Mutating a minibinder against a glutaredoxin-like protein from Lichtheimia

Target sequence: MASRAITLTLFSSSTCSLCTTAKDAILKVQKHYPFQLSVVDIHKPECPKEFADKYIFDIPVVHLNDQFLTQHRVKEDKLLDALKKYAATGVVNKIPS

Starting binder, 69 residues: QNEMEKVYIAEKRFVKESKKQGLSKKEIELIMQQAFLAIIEATEDDEVIEFVLESMKVAKEVLKDIFNQ

Predicted complex (target, then binder):
Amino acid sequence: MASRAITLTLFSSSTCSLCTTAKDAILKVQKHYPFQLSVVDIHKPECPKEFADKYIFDIPVVHLNDQFLTQHRVKEDKLLDALKKYAATGVVNKIPS
Amino acid sequence: QNEMEKVYIAEKRFVKESKKQGLSKKEIELIMQQAFLAIIEATEDDEVIEFVLESMKVAKEVLKDIFNQ
Repeated sequence: MASRAITLTLFSSSTCSLCTTAKDAILKVQKHYPFQLSVVDIHKPECPKEFADKYIFDIPVVHLNDQFLTQHRVKEDKLLDALKKYAATGVVNKIPS
Repeated sequence: QNEMEKVYIAEKRFVKESKKQGLSKKEIELIMQQAFLAIIEATEDDEVIEFVLESMKVAKEVLKDIFNQ
């Protein structure tokens, strides 16, 4: 059975302790649910200017397959629920902060 | 709450004065981000972190209002 491929993108900064905490939560979920994780520093040129400008006060920000999912804090149970809903429906349900 | 009203007044004053001094929106955003992140890094107190996160939401609104008018 083909499943929906999932990439989570974490928009972050090198000196952001909240971003480190969010990354750790995402990695814990990844141990039990398959997806790819991409980490993007908003201050580096690899980050699209649109998102670097938009997210300066919002990091950490998580996208699910290029759609906004959540910001600031990542709760493992809510992330897992959103991933399961996406796998079932193809719809990204934003997680309230 | 009254604390966020005080934050709004202080941030609005800071942004207006910085703009008057010739700083761009981007320069002001970077200064404020660095200050917010420094506070968060300096503490493990969840209440302080939540206060700063709320202050960041207010800053976003302040900058939108001042630079989009």

The binder's second and third helices lay against a site formed largely by target loops. Binder residues E29, M32, Q33, F36, M56 and L63 gathered around the target's F57, while I49 and L53 rested on its L18. Salt bridges joined binder K26 and K60 to target D53 and D58, respectively, and binder D46 and E50 to target R73. All structures and outcomes were computed, so prediction rather than experiment decided each round. Every mutation was in the binder.

Round 1. M56L replaced a helix 3 methionine that lay against target F57. The mutation hurt predicted binding and was dropped. The variant could not be placed reliably on the target; perhaps branched leucine fitted poorly so near the ring.

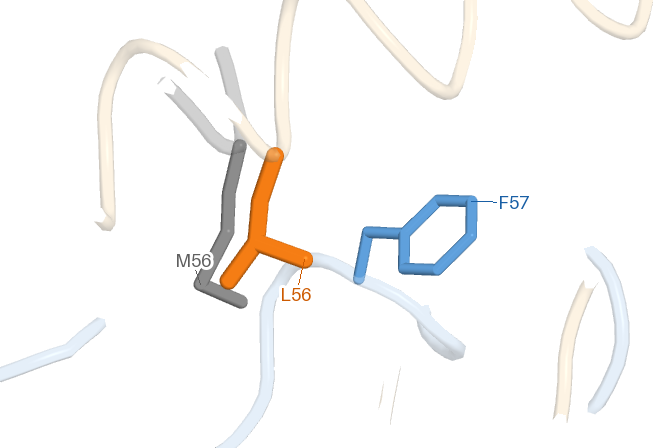
M56L beside target F57, with the old side chain gray, the new one orange and the target's residues blue. In every panel, a dashed line is a polar contact in that particular model; the text counts only contacts that most of the models share.

Round 2. E44R reversed the charge of a loop residue with no lasting target contact. With it, the binder was expected to bind more avidly, and the mutation was kept. The arginine found no steady partner either, so the contacts did not explain the gain.

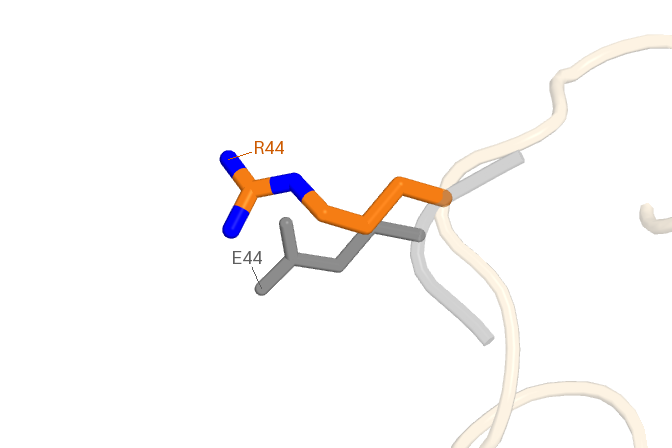
E44R, with no target residue near enough to be drawn.

Round 3. E50Y replaced a helix 3 glutamate paired with target R73. The modelled binder gripped far less firmly than the best design so far, and E50 stayed. No dependable binding geometry emerged. Tyrosine could not supply the salt bridge, which may have steadied the binder at this stage.

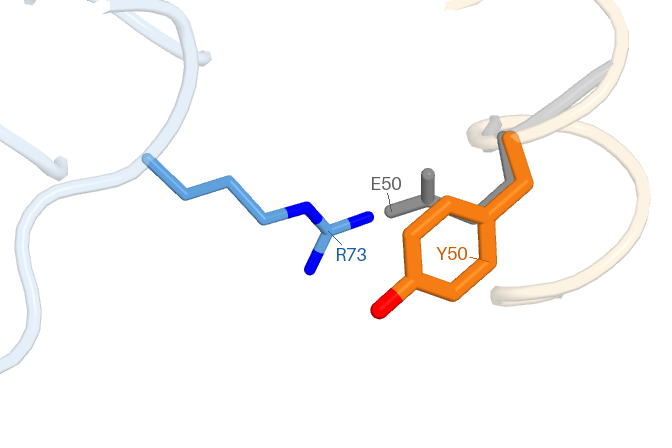
E50Y overlaid on the earlier design's pose, beside target R73.

Round 4. R13K altered a helix 1 residue with no steady target contact, and M56G removed the side chain lying on target F57. Predicted binding was greatly improved, and both mutations were kept. G56 only grazed F57, and the binder shifted: Q34 hydrogen-bonded to target T15, L37 met target I59, and I40 met target H72. Binder K26 lost its salt bridge and E29 its packing. Removing bulk may have let the helices settle differently, although neither mutation was tested alone.

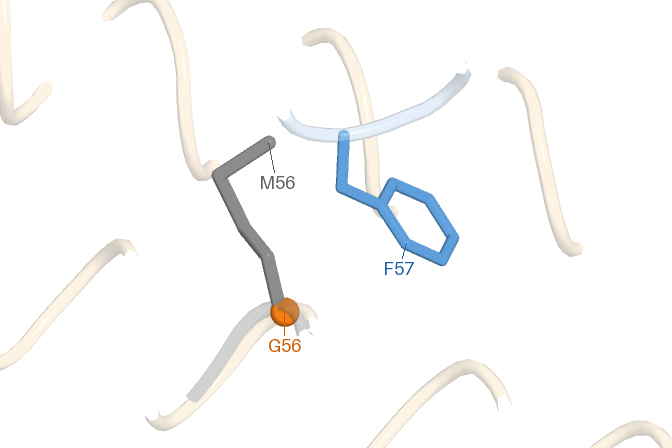
M56G beside target F57, with the old binder overlaid on the new pose.

Round 5. F36Y added a hydroxyl to a helix 2 ring that touched target F57. This neither helped nor hurt computed binding appreciably, and it was not kept. Tyrosine still met F57, suggesting that either ring served. Elsewhere, binder E29 regained packing against target I56, and binder L53 lost contact with target Q71.

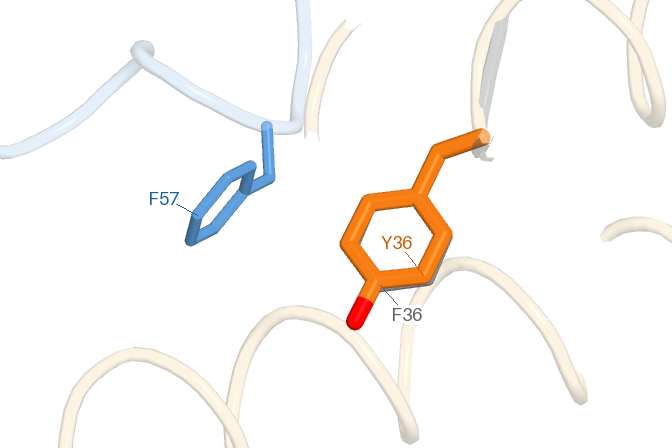
F36Y beside target F57.

Round 6. E50H changed a helix 3 glutamate that by now had no steady target partner. The binder was expected to bind much as before, and E50 stayed. Histidine made no lasting contact either. The position probably mattered less once its bridge to target R73 had gone.

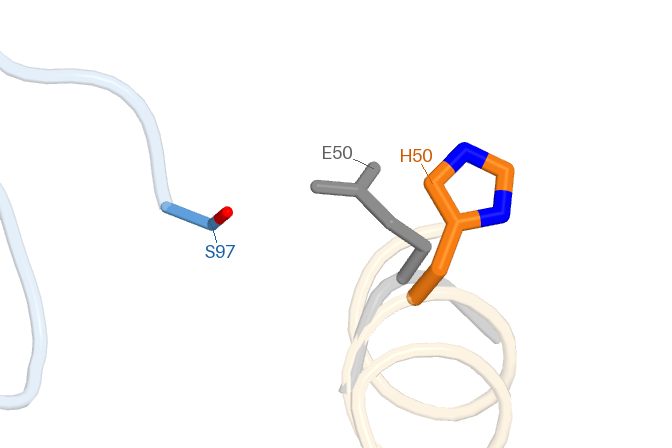
E50H near target S97.

Round 7. E41L replaced a helix 2 glutamate hydrogen-bonded to target S17, and R44E replaced the loop arginine lying against the like-charged target R73. The pair gave a weaker predicted grip and was dropped. L41 kept a backbone bond to R73 but traded the S17 bond for packing against target L18. E44 scarcely reached R73, and binder L37 left target I59. The lost hydrogen bond, the reversal of round 2, or both could have been responsible.

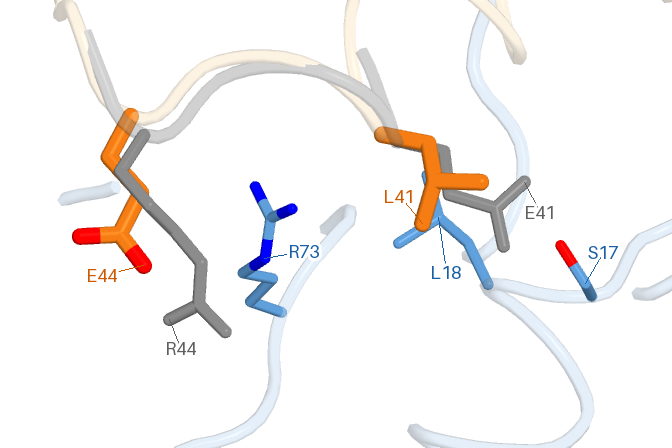
E41L and R44E with target S17, L18 and R73.

Round 8. E29R replaced a helix 2 glutamate that only brushed target I56 and F57. Modelled binding was impaired, and E29 stayed. Arginine nevertheless formed a salt bridge with target D53 and, along with binder Q33, packed against I56, while binder L53 left target Q71. These contacts offered no clear reason for the decline.

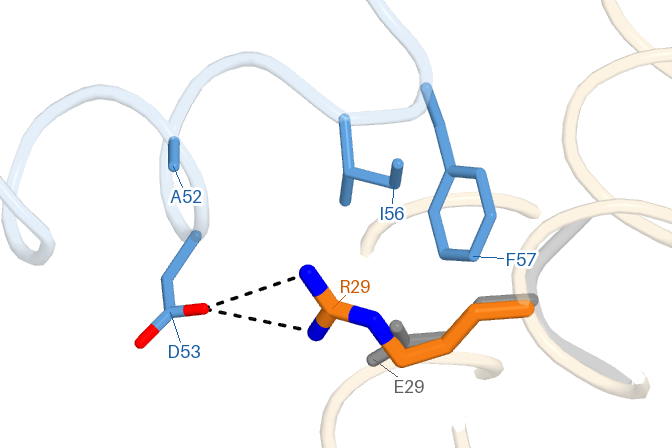
E29R with target A52, D53, I56 and F57.

Round 9. F36L replaced the helix 2 ring touching target F57, and R44H the loop arginine beside target R73. Together they made little difference to predicted binding and were not kept. Both new side chains held the same partners, although binder L53 left target Q71. Position 36 seemed not to require a ring, but the two effects could have cancelled.

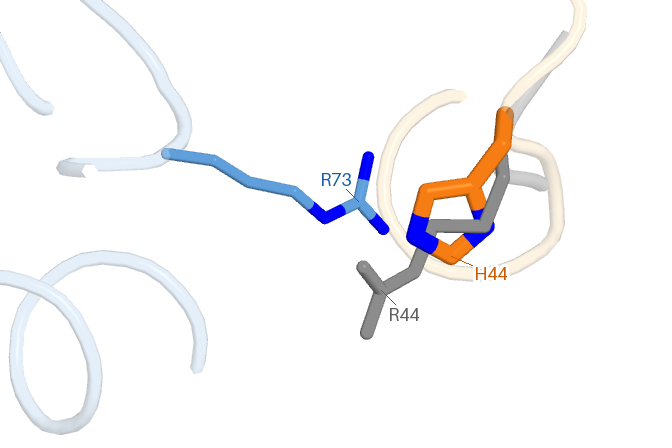
R44H beside target R73.

Round 10. Q33N shortened a helix 2 glutamine that touched target F57 and hydrogen-bonded to target H43 and the I56 backbone. L53V shortened a helix 3 leucine resting on target Q71 and H72. With both, the binder was expected to bind far less avidly, and they were dropped. No reliable complex emerged. Asparagine may have lacked reach, and valine suits helices poorly, but their effects could not be separated.

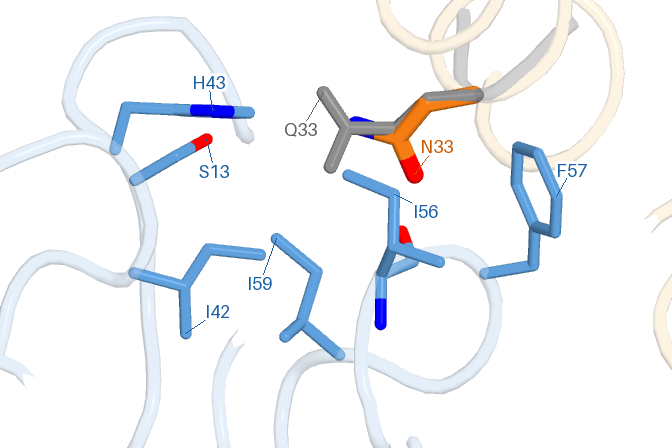
Q33N among target residues including H43, I56 and F57.

Round 11. E29V replaced the helix 2 glutamate at the fringe of target I56 and F57. The modelled binder held on far less firmly than the best design so far and was discarded. Valine packed against both residues, while binder L53 left target Q71, a loss tolerated in round 5. The contacts thus explained little; glutamate's charge, absent from both variants at position 29, may have mattered.

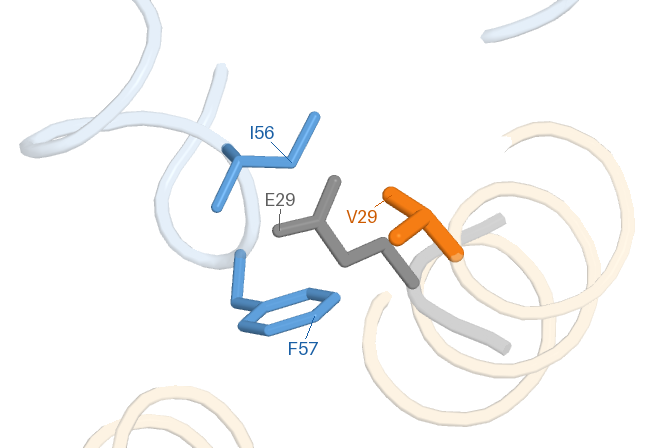
E29V beside target I56 and F57.

Round 12. K60W replaced a helix 3 lysine that paired with target D58, hydrogen-bonded to the target's K54 backbone and lay along its I56 and F57. Predicted binding was severely impaired, and K60 stayed. Of those partners, tryptophan retained only F57. A rigid ring probably could not match lysine's combination of a flexible nonpolar stem and a hydrogen-bonding tip.

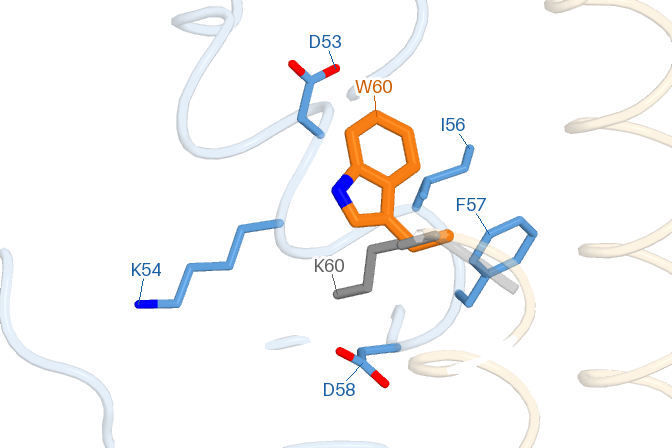
K60W with target D53, K54, I56, F57 and D58.

Round 13. I40Y replaced a helix 2 isoleucine that touched target L18 and H72 and bonded through its backbone to target R73. The mutation helped computed binding and was kept. Tyrosine gave up L18, retained H72 and R73, and added a hydrogen bond to the target's F57 backbone, the likely source of the gain. Binder L53 moved from target Q71 to D58, while binder K60 lost its salt bridge, suggesting that this bridge was dispensable.

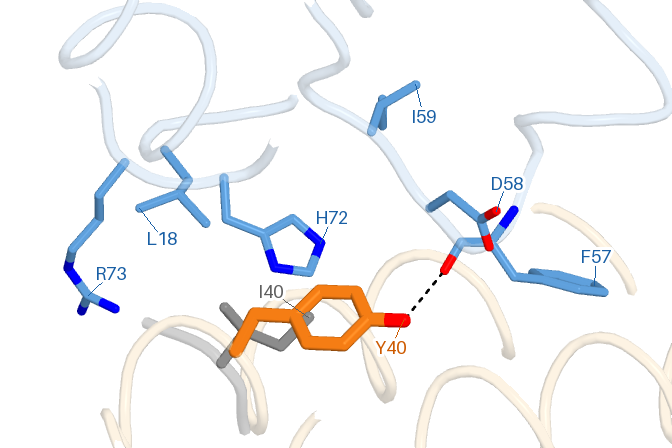
I40Y among target residues including L18, F57, H72 and R73.

Round 14. Q33S shortened the helix 2 glutamine spanning target H43 and the I56 backbone. With it, the binder was expected to bind much less avidly, and Q33 stayed. Serine kept the I56 bond and contact with target F57 but lost H43. Binder E41 and K60 also lost some packing. As round 10 had hinted, glutamine's reach appeared important.

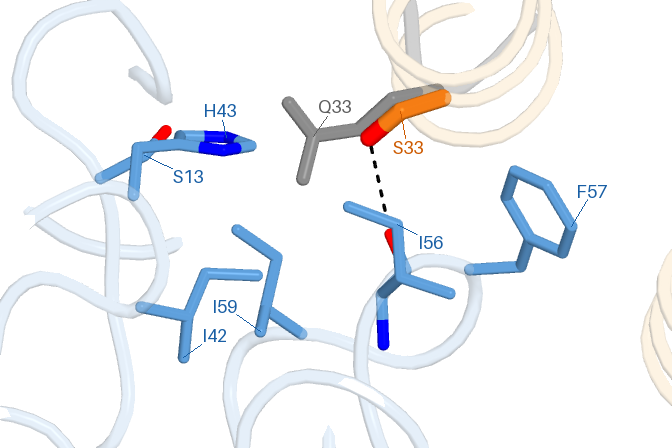
Q33S among target residues including H43, I56 and F57.

Round 15. T43S removed a methyl group from a loop residue whose backbone bonded to target R73. The predicted grip was about as firm as before, and T43 stayed. Serine made only glancing contact with R73, so that bond probably contributed little.

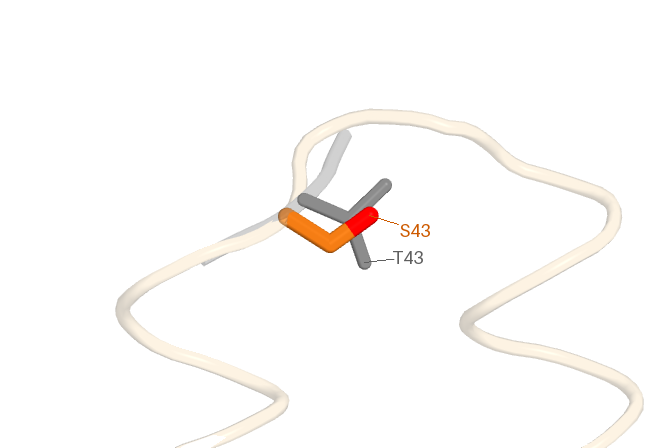
T43S, with no target residue near enough to be drawn.

Round 16. Y40H replaced the helix 2 tyrosine bonded to the target's F57 backbone. Modelled binding was greatly impaired, and Y40 stayed. Histidine retained target H72 and R73 but lost the F57 bond, probably because it was too short. Binder L53 left target D58, and new links, including binder K26 to target H43 and the restored K60 salt bridge, did not compensate.

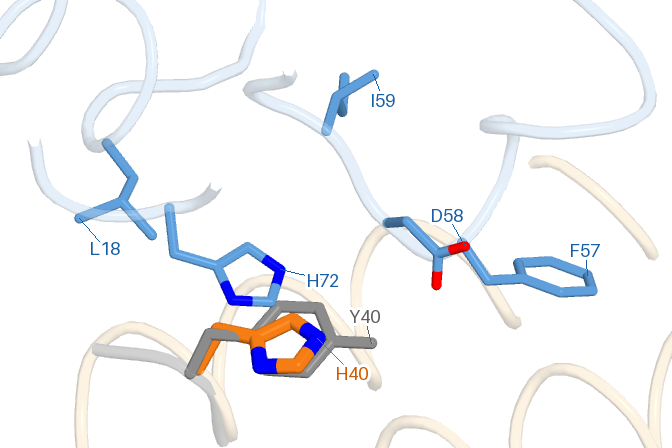
Y40H with target L18, F57, D58, I59 and H72.

The best design overall carried R13K, I40Y, E44R and M56G. Its interface was modelled with confidence, and it was predicted to bind far better than the starting binder.

Final sequence: QNEMEKVYIAEKKFVKESKKQGLSKKEIELIMQQAFLAIYEATRDDEVIEFVLESGKVAKEVLKDIFNQ

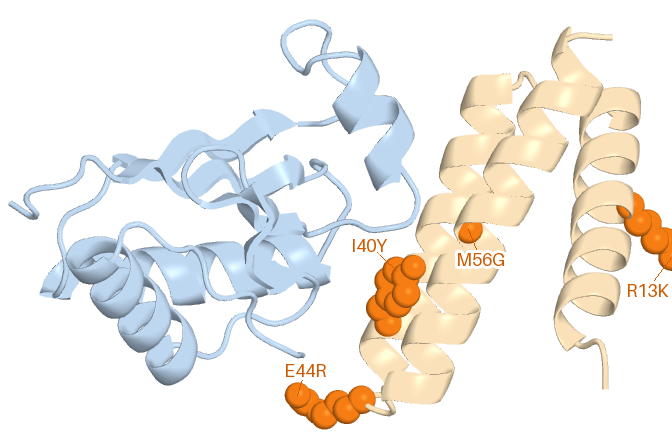
The final complex, with the target pale blue, the binder pale orange and the side chains that differ from the start as orange spheres.

The predictions favored a binder that surrounded target F57 with nonpolar groups, from M32, F36, A59 and L63, and fastened this patch with hydrogen bonds. Three side chains stood out: glutamine at 33, reaching target H43 and the I56 backbone; tyrosine at 40, reaching the target's F57 backbone; and lysine at 60, reaching its K54 backbone. Binder Q34, L37 and E41 extended the interface across target residues T15 to L18.

The predictions also favored glycine at binder position 56, tested only alongside R13K, and, for unclear reasons, glutamate at 29 and arginine over glutamate at 44. Positions 36 and 43 tolerated conservative changes, and position 50 accepted histidine once its salt bridge had gone. The changes to avoid were shorter side chains at 33 or 40, tryptophan at 60, arginine or valine at 29 and, in the starting pose, leucine at 56 or tyrosine at 50. An added salt bridge or packing contact did not by itself ensure better predicted binding.